Substitutions in a nanobody directed at a biotin/lipoyl-binding carrier protein

The target was a biotin/lipoyl-binding carrier protein, or possibly one domain of it. Its site spanned several strands and loops and combined exposed hydrophobic side chains with acidic and polar ones.

Target sequence: MAEDVVAPMLGKVLRLAAEPGARVKEDETLLVMEAMKMEIQVVAPRDGTLTAFRVAPGDAVDAGDVIAVLD

Starting nanobody sequence: EVQLVESGGGVVQPGGSLRLSCAASGFTFSRSSMYWYRQAAGIERELIAAIIRNGRADYVDSVKGRFTISRDNSENTMYLQMNSLRAEDTGLYYCATFARDRGGNYRTYWGQGTLVTVSS

Predicted structure:
């Protein structure tokens, strides 16, 4: 079943670290964001297929915004 | 229900050390990223350290090299070892996590805070 991966806090997307369509493993970094003065890695919550990103580098995000979809 | 309880705060002289603990319950601790914030009087609560669910730790520059965040998944507890404390480290220290409530909505959960006072 599809699972939304969400931003854990207010920040800005710095870079994408995985390819749409690829299999990813639990804890594999999907993207990196900047929050306050720190880089925060957002990781896969489980094994699955990364079907899409919903954000791009440079985008601002709020806590709870969907940033990726994992199948 | 998600609960976070901080402990270990106290009064310490400049250059001293304290170890803060955050006991967690009501969610799957091992699958959650955890954060330390602090709040000095008259200032917004600031993020100072993060430990990602995979164990990676990150810090703001003002505490890097002096503070160490860690976690013990078997005890559902996060720690903050604070060394070389300075007067500007005085404040209320909160642990936090980002998780779903009973309605399925994401929210940030906070502990009650533990007070750290660095004074001569």
């Amino acid at each position: 079943m599809a699972e939304d991966v969400v931003a854990p806090m207010l920040g800005k997307v710095l870079r994408l670290a995985a390819e749409p369509g690829a299999r990813v493993k639990e804890d594999e970094t999907l993207l990196v964001m900047e929050a306050m003065k720190m880089e925060i890695q957002v990781v896969a919550p489980r094994d699955g297929t990364l079907t899409a990103f919903r954000v791009a580098p440079g985008d601002a995000v709020d806590a709870g915004d969907v940033i990726a979809v994992l199948d | 229900e998600v609960q976070l309880v901080e402990s270990g705060g106290g009064v310490v002289q400049p250059g001293g050390s304290l170890r803060l603990s955050c006991a967690a319950s009501g969610f799957t601790f091992s699958r959650s990223s955890m954060y330390w914030y602090r709040q000095a009087a008259g200032i917004e609560r600031e993020l100072i350290a993060a430990i990602i669910r995979n164990g990676r730790a990150d810090y703001v520059d003002s505490v890097k090299g002096r503070f160490t965040i860690s976690r013990d998944n078997s005890e559902n507890t996060m720690y903050l070892q604070m060394n070389s404390l300075r007067a500007e480290d005085t404040g209320l220290y909160y642990c936090a996590t980002f998780a779903r409530d009973r309605g399925g909505n994401y929210r940030t959960y906070w502990g009650q805070g533990t007070l750290v006072t660095v004074s001569s």

All structures and effects were computed, and none was measured experimentally. Every substitution was in the binder, and each mutant was compared with the parent sequence, meaning the best design up to that point.

With p.Phe98Tyr, the binder was predicted to end up binding far worse. Phe98, in CDR3, had rested against target Pro8, Ala63 and Gly64. The mutant could not be placed reliably, but that nonpolar surface may have been a poor setting for a hydroxyl.

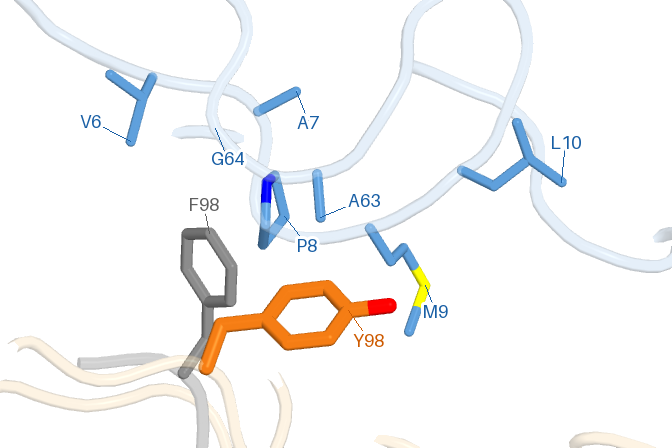
The p.Phe98Tyr substitution near target Pro8, Ala63 and Gly64, with the old side chain gray, the new one orange and target residues blue. In every panel, a dashed line is a polar contact in that particular model; some don't hold up in repeat predictions, and the text doesn't count them.

When p.Ile52Val/p.Tyr59Arg was applied, the parent sequence remained the better predicted binder. In CDR2, Ile52 had grazed target Gln41 and Val43, whereas Val52 sat against Val43. Position 59 only brushed target Met38 with either residue, so the contacts did not explain the decline.

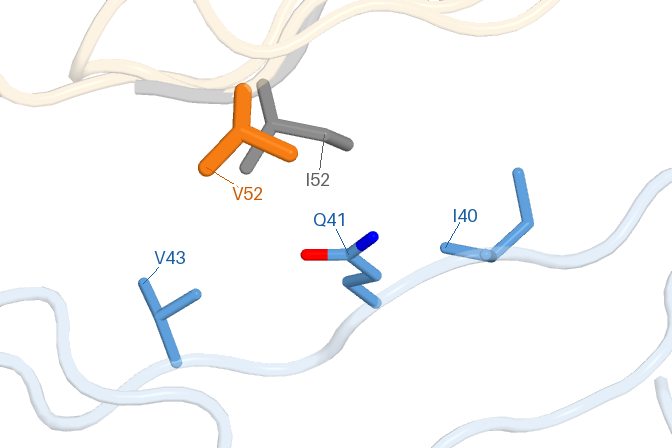
The p.Ile52Val substitution beside target Ile40, Gln41 and Val43.

The p.Arg56Lys/p.Tyr106Trp/p.Arg107Lys mutant was a stronger predicted binder and became the parent sequence. In CDR3, Trp106 kept the tyrosine's contact with target Val6 and also reached Gly64, while position 107 made no lasting contact. In CDR2, Lys56 gave up the arginine's hydrogen bond and packing with target Gln41. Elsewhere, binder Tyr37 met target Met36, and binder Asp58 hydrogen-bonded to the backbone of target Glu39. The larger ring may have covered more nonpolar surface, but its contribution was not isolated.

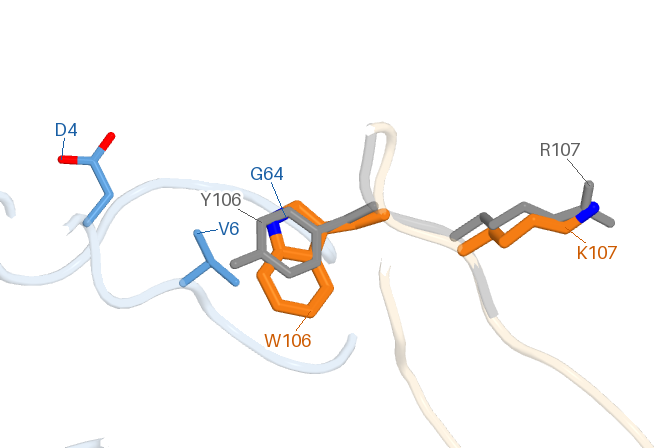
The p.Tyr106Trp/p.Arg107Lys substitutions with target Asp4, Val6 and Gly64.

For p.Arg31Lys/p.Lys56Val, computed binding improved, and both substitutions were carried forward. Lys31, in CDR1, kept the salt bridge to target Glu26 but not the hydrogen bond to the Pro45 backbone. Val56 lay against target Gln41, which lysine had scarcely reached. Binder Asn54 moved its hydrogen bond from the target Asp27 backbone to Gln41, and binder Tyr37 left target Met36. Closer packing at position 56 was one possible cause of the gain.

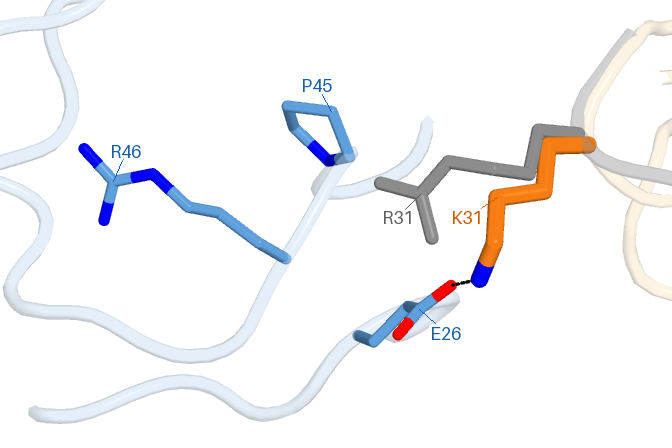
The p.Arg31Lys substitution near target Glu26, Pro45 and Arg46.

The p.Asp58Ser mutant's modelled grip was tighter, making it the new parent sequence. Both residues at this CDR2 position hydrogen-bonded to the backbone of target Glu39, so removing a negative charge near that glutamate may have relieved repulsion. Binder Ile52 also settled against target Val43, and binder Asn54 switched from target Gln41 back to the Asp27 backbone.

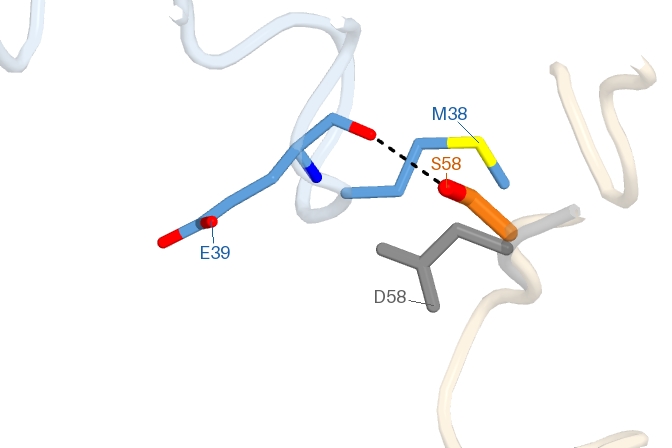
The p.Asp58Ser substitution beside target Met38 and Glu39.

The binder carrying p.Ser58Thr roughly matched the parent sequence in predicted binding and was not retained. The hydrogen bond to the target Glu39 backbone persisted, suggesting room for the extra methyl group. Binder Asn54 gained a bond to target Gln41, while binder Ile52 lost its packing with target Val43.

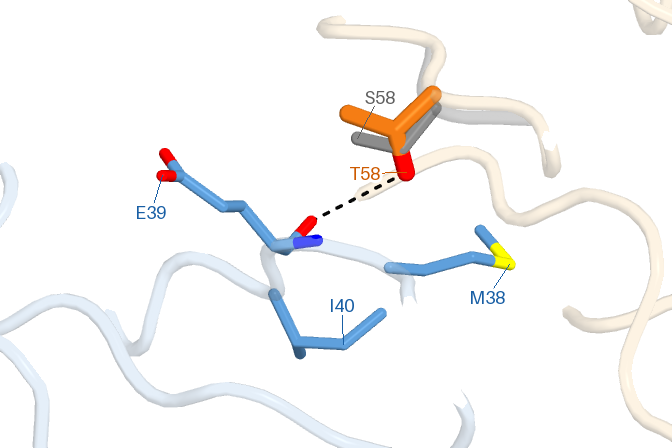
The p.Ser58Thr substitution with target Met38, Glu39 and Ile40.

As for p.Lys31Arg/p.Ser33Pro, predicted binding ended up far worse. Arg31 did not keep the salt bridge to target Glu26, and neither residue at position 33 made steady contact. Binder Ile52 and Val60 lost their packing with target Val43 and Met38, respectively, and binder Phe98 shifted from target Gly64 to Val6. Since arginine had formed the bridge earlier, proline may have distorted CDR1, although it was not tested alone.

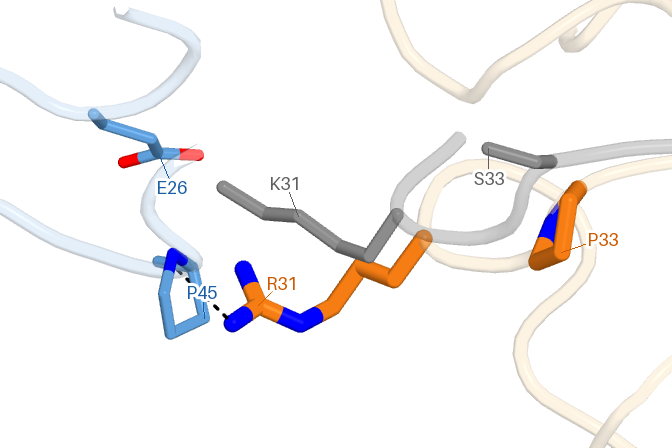
The p.Lys31Arg/p.Ser33Pro substitutions near target Glu26 and Pro45.

When p.Ile52Thr/p.Phe98Ile was introduced, the parent sequence was by far the better predicted binder. Thr52 left target Val43 and only skimmed Gln41, while Ile98 kept target Pro8 and Ala63 but lost Gly64. Binder Lys31 lost its salt bridge, and binder Asn54 its backbone hydrogen bond. New packing by binder Tyr35 and Arg53 apparently did not compensate.

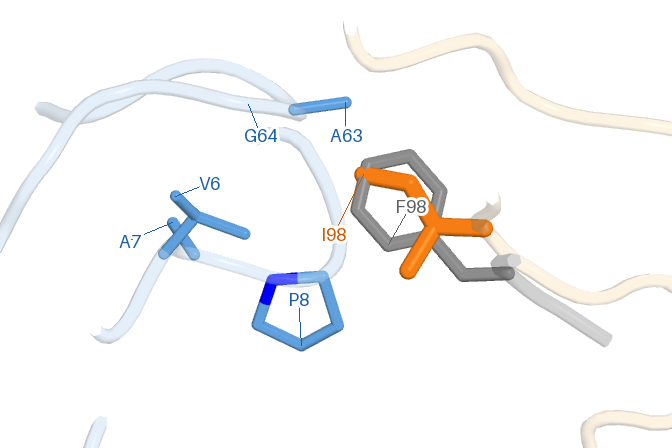
The p.Phe98Ile substitution with target Pro8, Ala63 and Gly64.

The p.Asn54Lys/p.Phe98Val mutant was a far weaker predicted binder. Asn54, in CDR2, had lain against target Asp27 and bonded to its backbone, and Phe98 had covered the patch around target Pro8. No dependable model of the complex emerged to show what replaced these contacts.

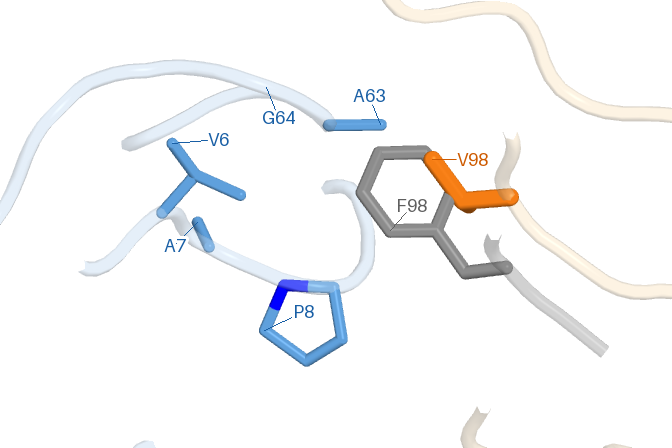
The p.Phe98Val substitution near target Pro8, Ala63 and Gly64.

For p.Phe98Asp/p.Trp106Leu, computed binding deteriorated sharply. Asp98 kept only a marginal contact with target Pro8, and Leu106 moved from target Val6 to Pro8 and Ala63. Binder Val60 gained a contact with target Lys37. Placing a charge by a nonpolar patch and removing two aromatic side chains could both have been costly.

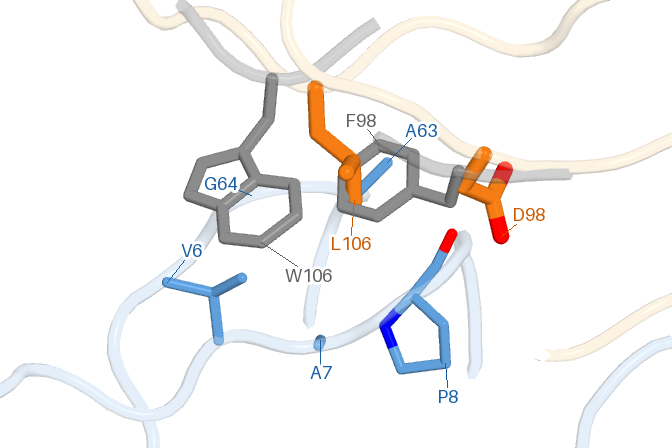
The p.Phe98Asp/p.Trp106Leu substitutions with target Val6, Pro8 and Ala63.

The p.Arg53Gly/p.Tyr59Met/p.Trp106Met mutant's predicted grip was far looser. Arg53, in CDR2, had formed salt bridges with target Glu26 and Asp27, lain against Val43 and Pro45, and bonded to the Pro45 backbone. Glycine had no side chain to take over that role. However, the residues facing target Met38 and Val6 also changed, and the mutant's placement was too uncertain to apportion the loss.

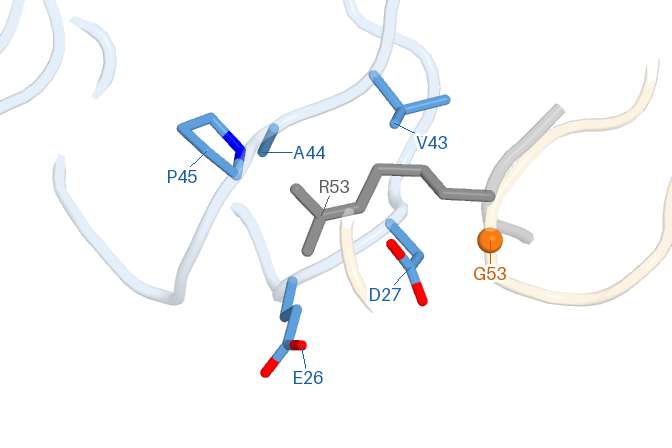
The p.Arg53Gly substitution near target Glu26, Asp27, Val43 and Pro45.

The binder carrying p.Phe98Val alone fell far short of the parent sequence in predicted binding. Valine reached target Pro8 but not Ala63 or Gly64. Binder Lys31 lost its bridge to target Glu26 and binder Ile52 its packing with target Val43, although binder Ser58 gained target Met38. This substitution could thus have sufficed for the earlier decline alongside p.Asn54Lys.

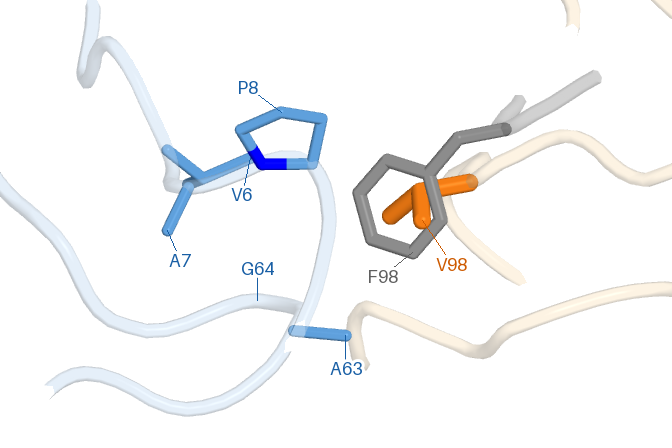
The p.Phe98Val substitution with target Val6, Pro8, Ala63 and Gly64.

With p.Phe98Leu, the binder was expected to bind about as well as before, and Phe98 was kept. Like valine, leucine retained only target Pro8, so these contacts did not explain their different outcomes. Its longer side chain, branching at the same carbon as phenylalanine, may have better preserved the surrounding interface.

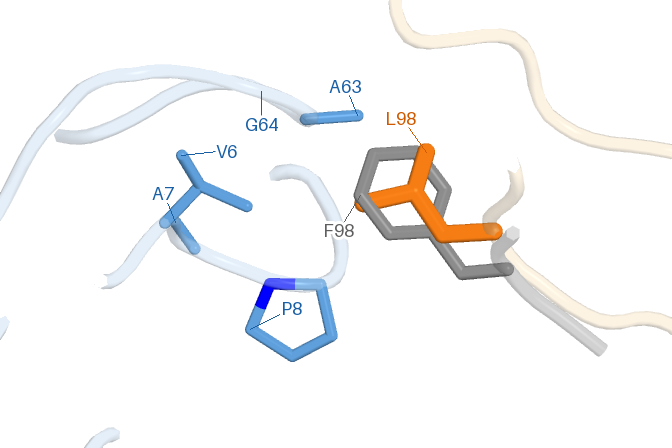
The p.Phe98Leu substitution beside target Pro8, Ala63 and Gly64.

When p.Ile52Thr/p.Val56Lys was applied, the parent sequence remained much the better predicted binder. Thr52 still met target Val43, and Lys56 kept target Gln41 while adding a hydrogen bond to Thr29. Binder Leu47 gained target Ile40, but binder Arg53 lost target Val43 and binder Asn54 lost its backbone bond. Replacing two hydrophobic residues with polar ones may have unsettled CDR2.

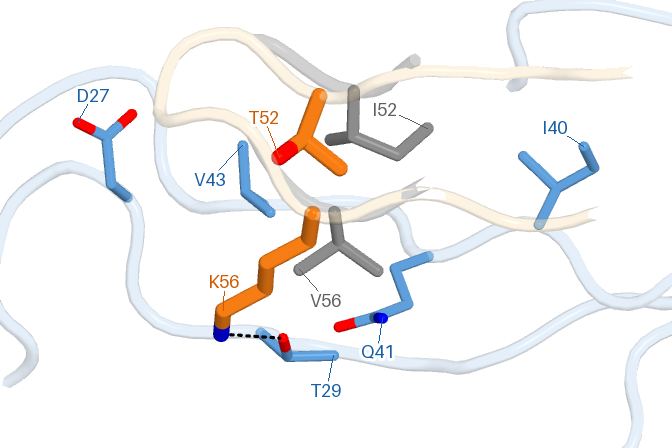
The p.Ile52Thr/p.Val56Lys substitutions near target Thr29, Gln41 and Val43.

The p.Val56Gln mutant was a weaker predicted binder than the parent sequence. Glutamine hardly reached target Gln41, against which valine had packed. This single substitution suggested that a compact nonpolar side chain suited the position better than a flexible polar one.

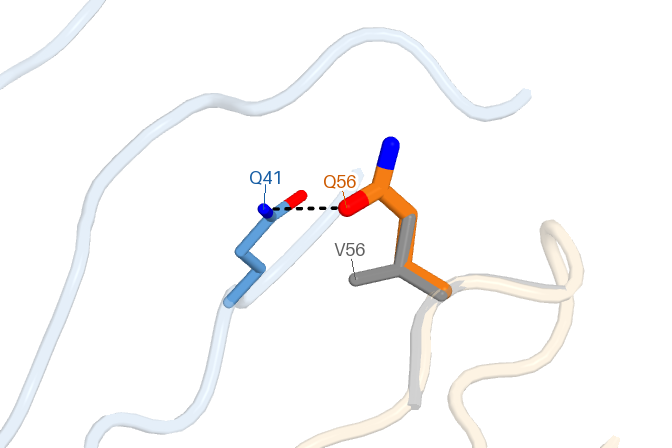
The p.Val56Gln substitution beside target Gln41.

For p.Ser58Lys/p.Tyr59His, computed binding held roughly steady, and the parent sequence was unchanged. Lys58 exchanged the hydrogen bond to the target Glu39 backbone for packing against Met38, which His59, like tyrosine, only grazed. Binder Asn54 gained a bond to target Gln41, so gains and losses may have balanced.

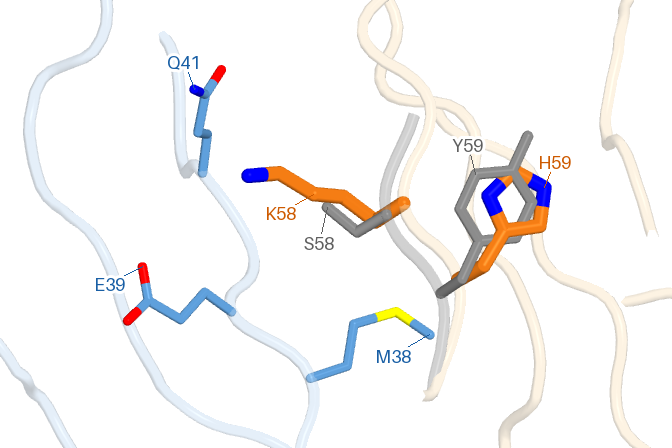
The p.Ser58Lys/p.Tyr59His substitutions with target Met38, Glu39 and Gln41.

The p.Ile52Tyr/p.Trp106Leu mutant's modelled grip was far looser. Ile52 and Trp106 had contacted target Val43 and Val6, respectively, and no reliable arrangement was found after their replacement. Crowding by tyrosine or reduced coverage by leucine could have contributed.

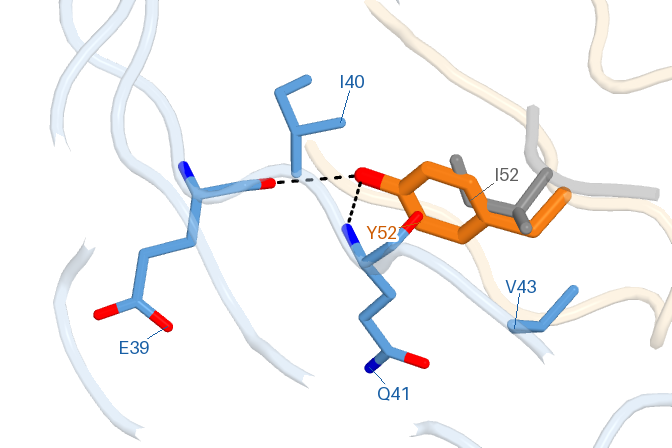
The p.Ile52Tyr substitution near target Ile40, Gln41 and Val43.

The binder carrying p.Phe98Tyr, this time made in the current parent sequence, greatly underperformed it in predicted binding. Tyr98 kept target Pro8 but traded Ala63 and Gly64 for Met9, and binder Ile52 shifted from target Val43 to Gln41. The cost of burying a hydroxyl may have displaced the ring, consistent with the result in the starting design.

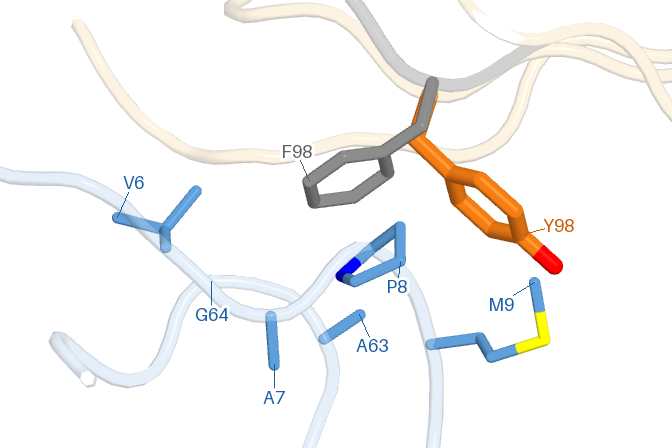
The p.Phe98Tyr substitution with target Pro8, Met9, Ala63 and Gly64.

The best design overall carried p.Arg31Lys/p.Arg56Val/p.Asp58Ser/p.Tyr106Trp/p.Arg107Lys relative to the start. It was predicted to bind far better than the starting nanobody, and its interface was modelled with confidence.

Final sequence: EVQLVESGGGVVQPGGSLRLSCAASGFTFSKSSMYWYRQAAGIERELIAAIIRNGVASYVDSVKGRFTISRDNSENTMYLQMNSLRAEDTGLYYCATFARDRGGNWKTYWGQGTLVTVSS

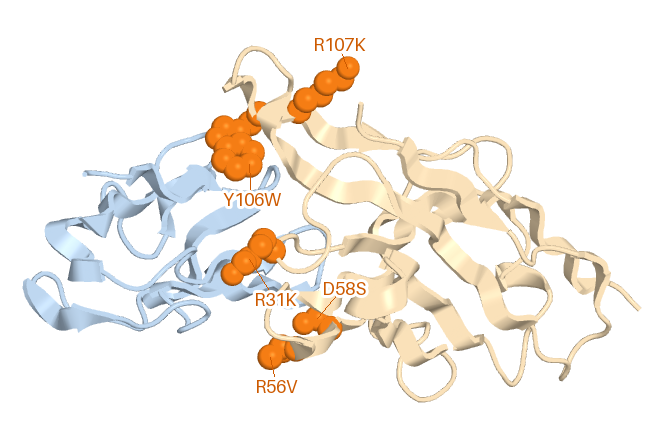
The whole final complex, with the target pale blue, the binder pale orange and side chains that differ from the start as orange spheres.

Overall, the predictions favored hydrophobic coverage of the target's nonpolar surfaces. Binder position 98 called for phenylalanine or leucine against target Pro8, and the best design placed Trp106 on target Val6 and Ile52 on target Val43, although neither of those positions was varied alone. Binder Tyr35, Tyr37, Leu47 and Val60, which were never varied, covered target Met9, Met36 and Met38. At target Glu26 and Asp27, the favored design presented the positive charges of Lys31 and Arg53, supported by a hydrogen bond from binder Asn54.

The predictions also favored compact, nonpolar valine at binder position 56 and a non-acidic residue such as serine or threonine at 58. They disfavored tyrosine or valine at 98, glutamine at 56 and aspartate at 58. On the weaker evidence of combined substitutions, they also argued against proline at 33, threonine or tyrosine at 52, isoleucine or aspartate at 98, and the loss of binder Arg53 or Trp106.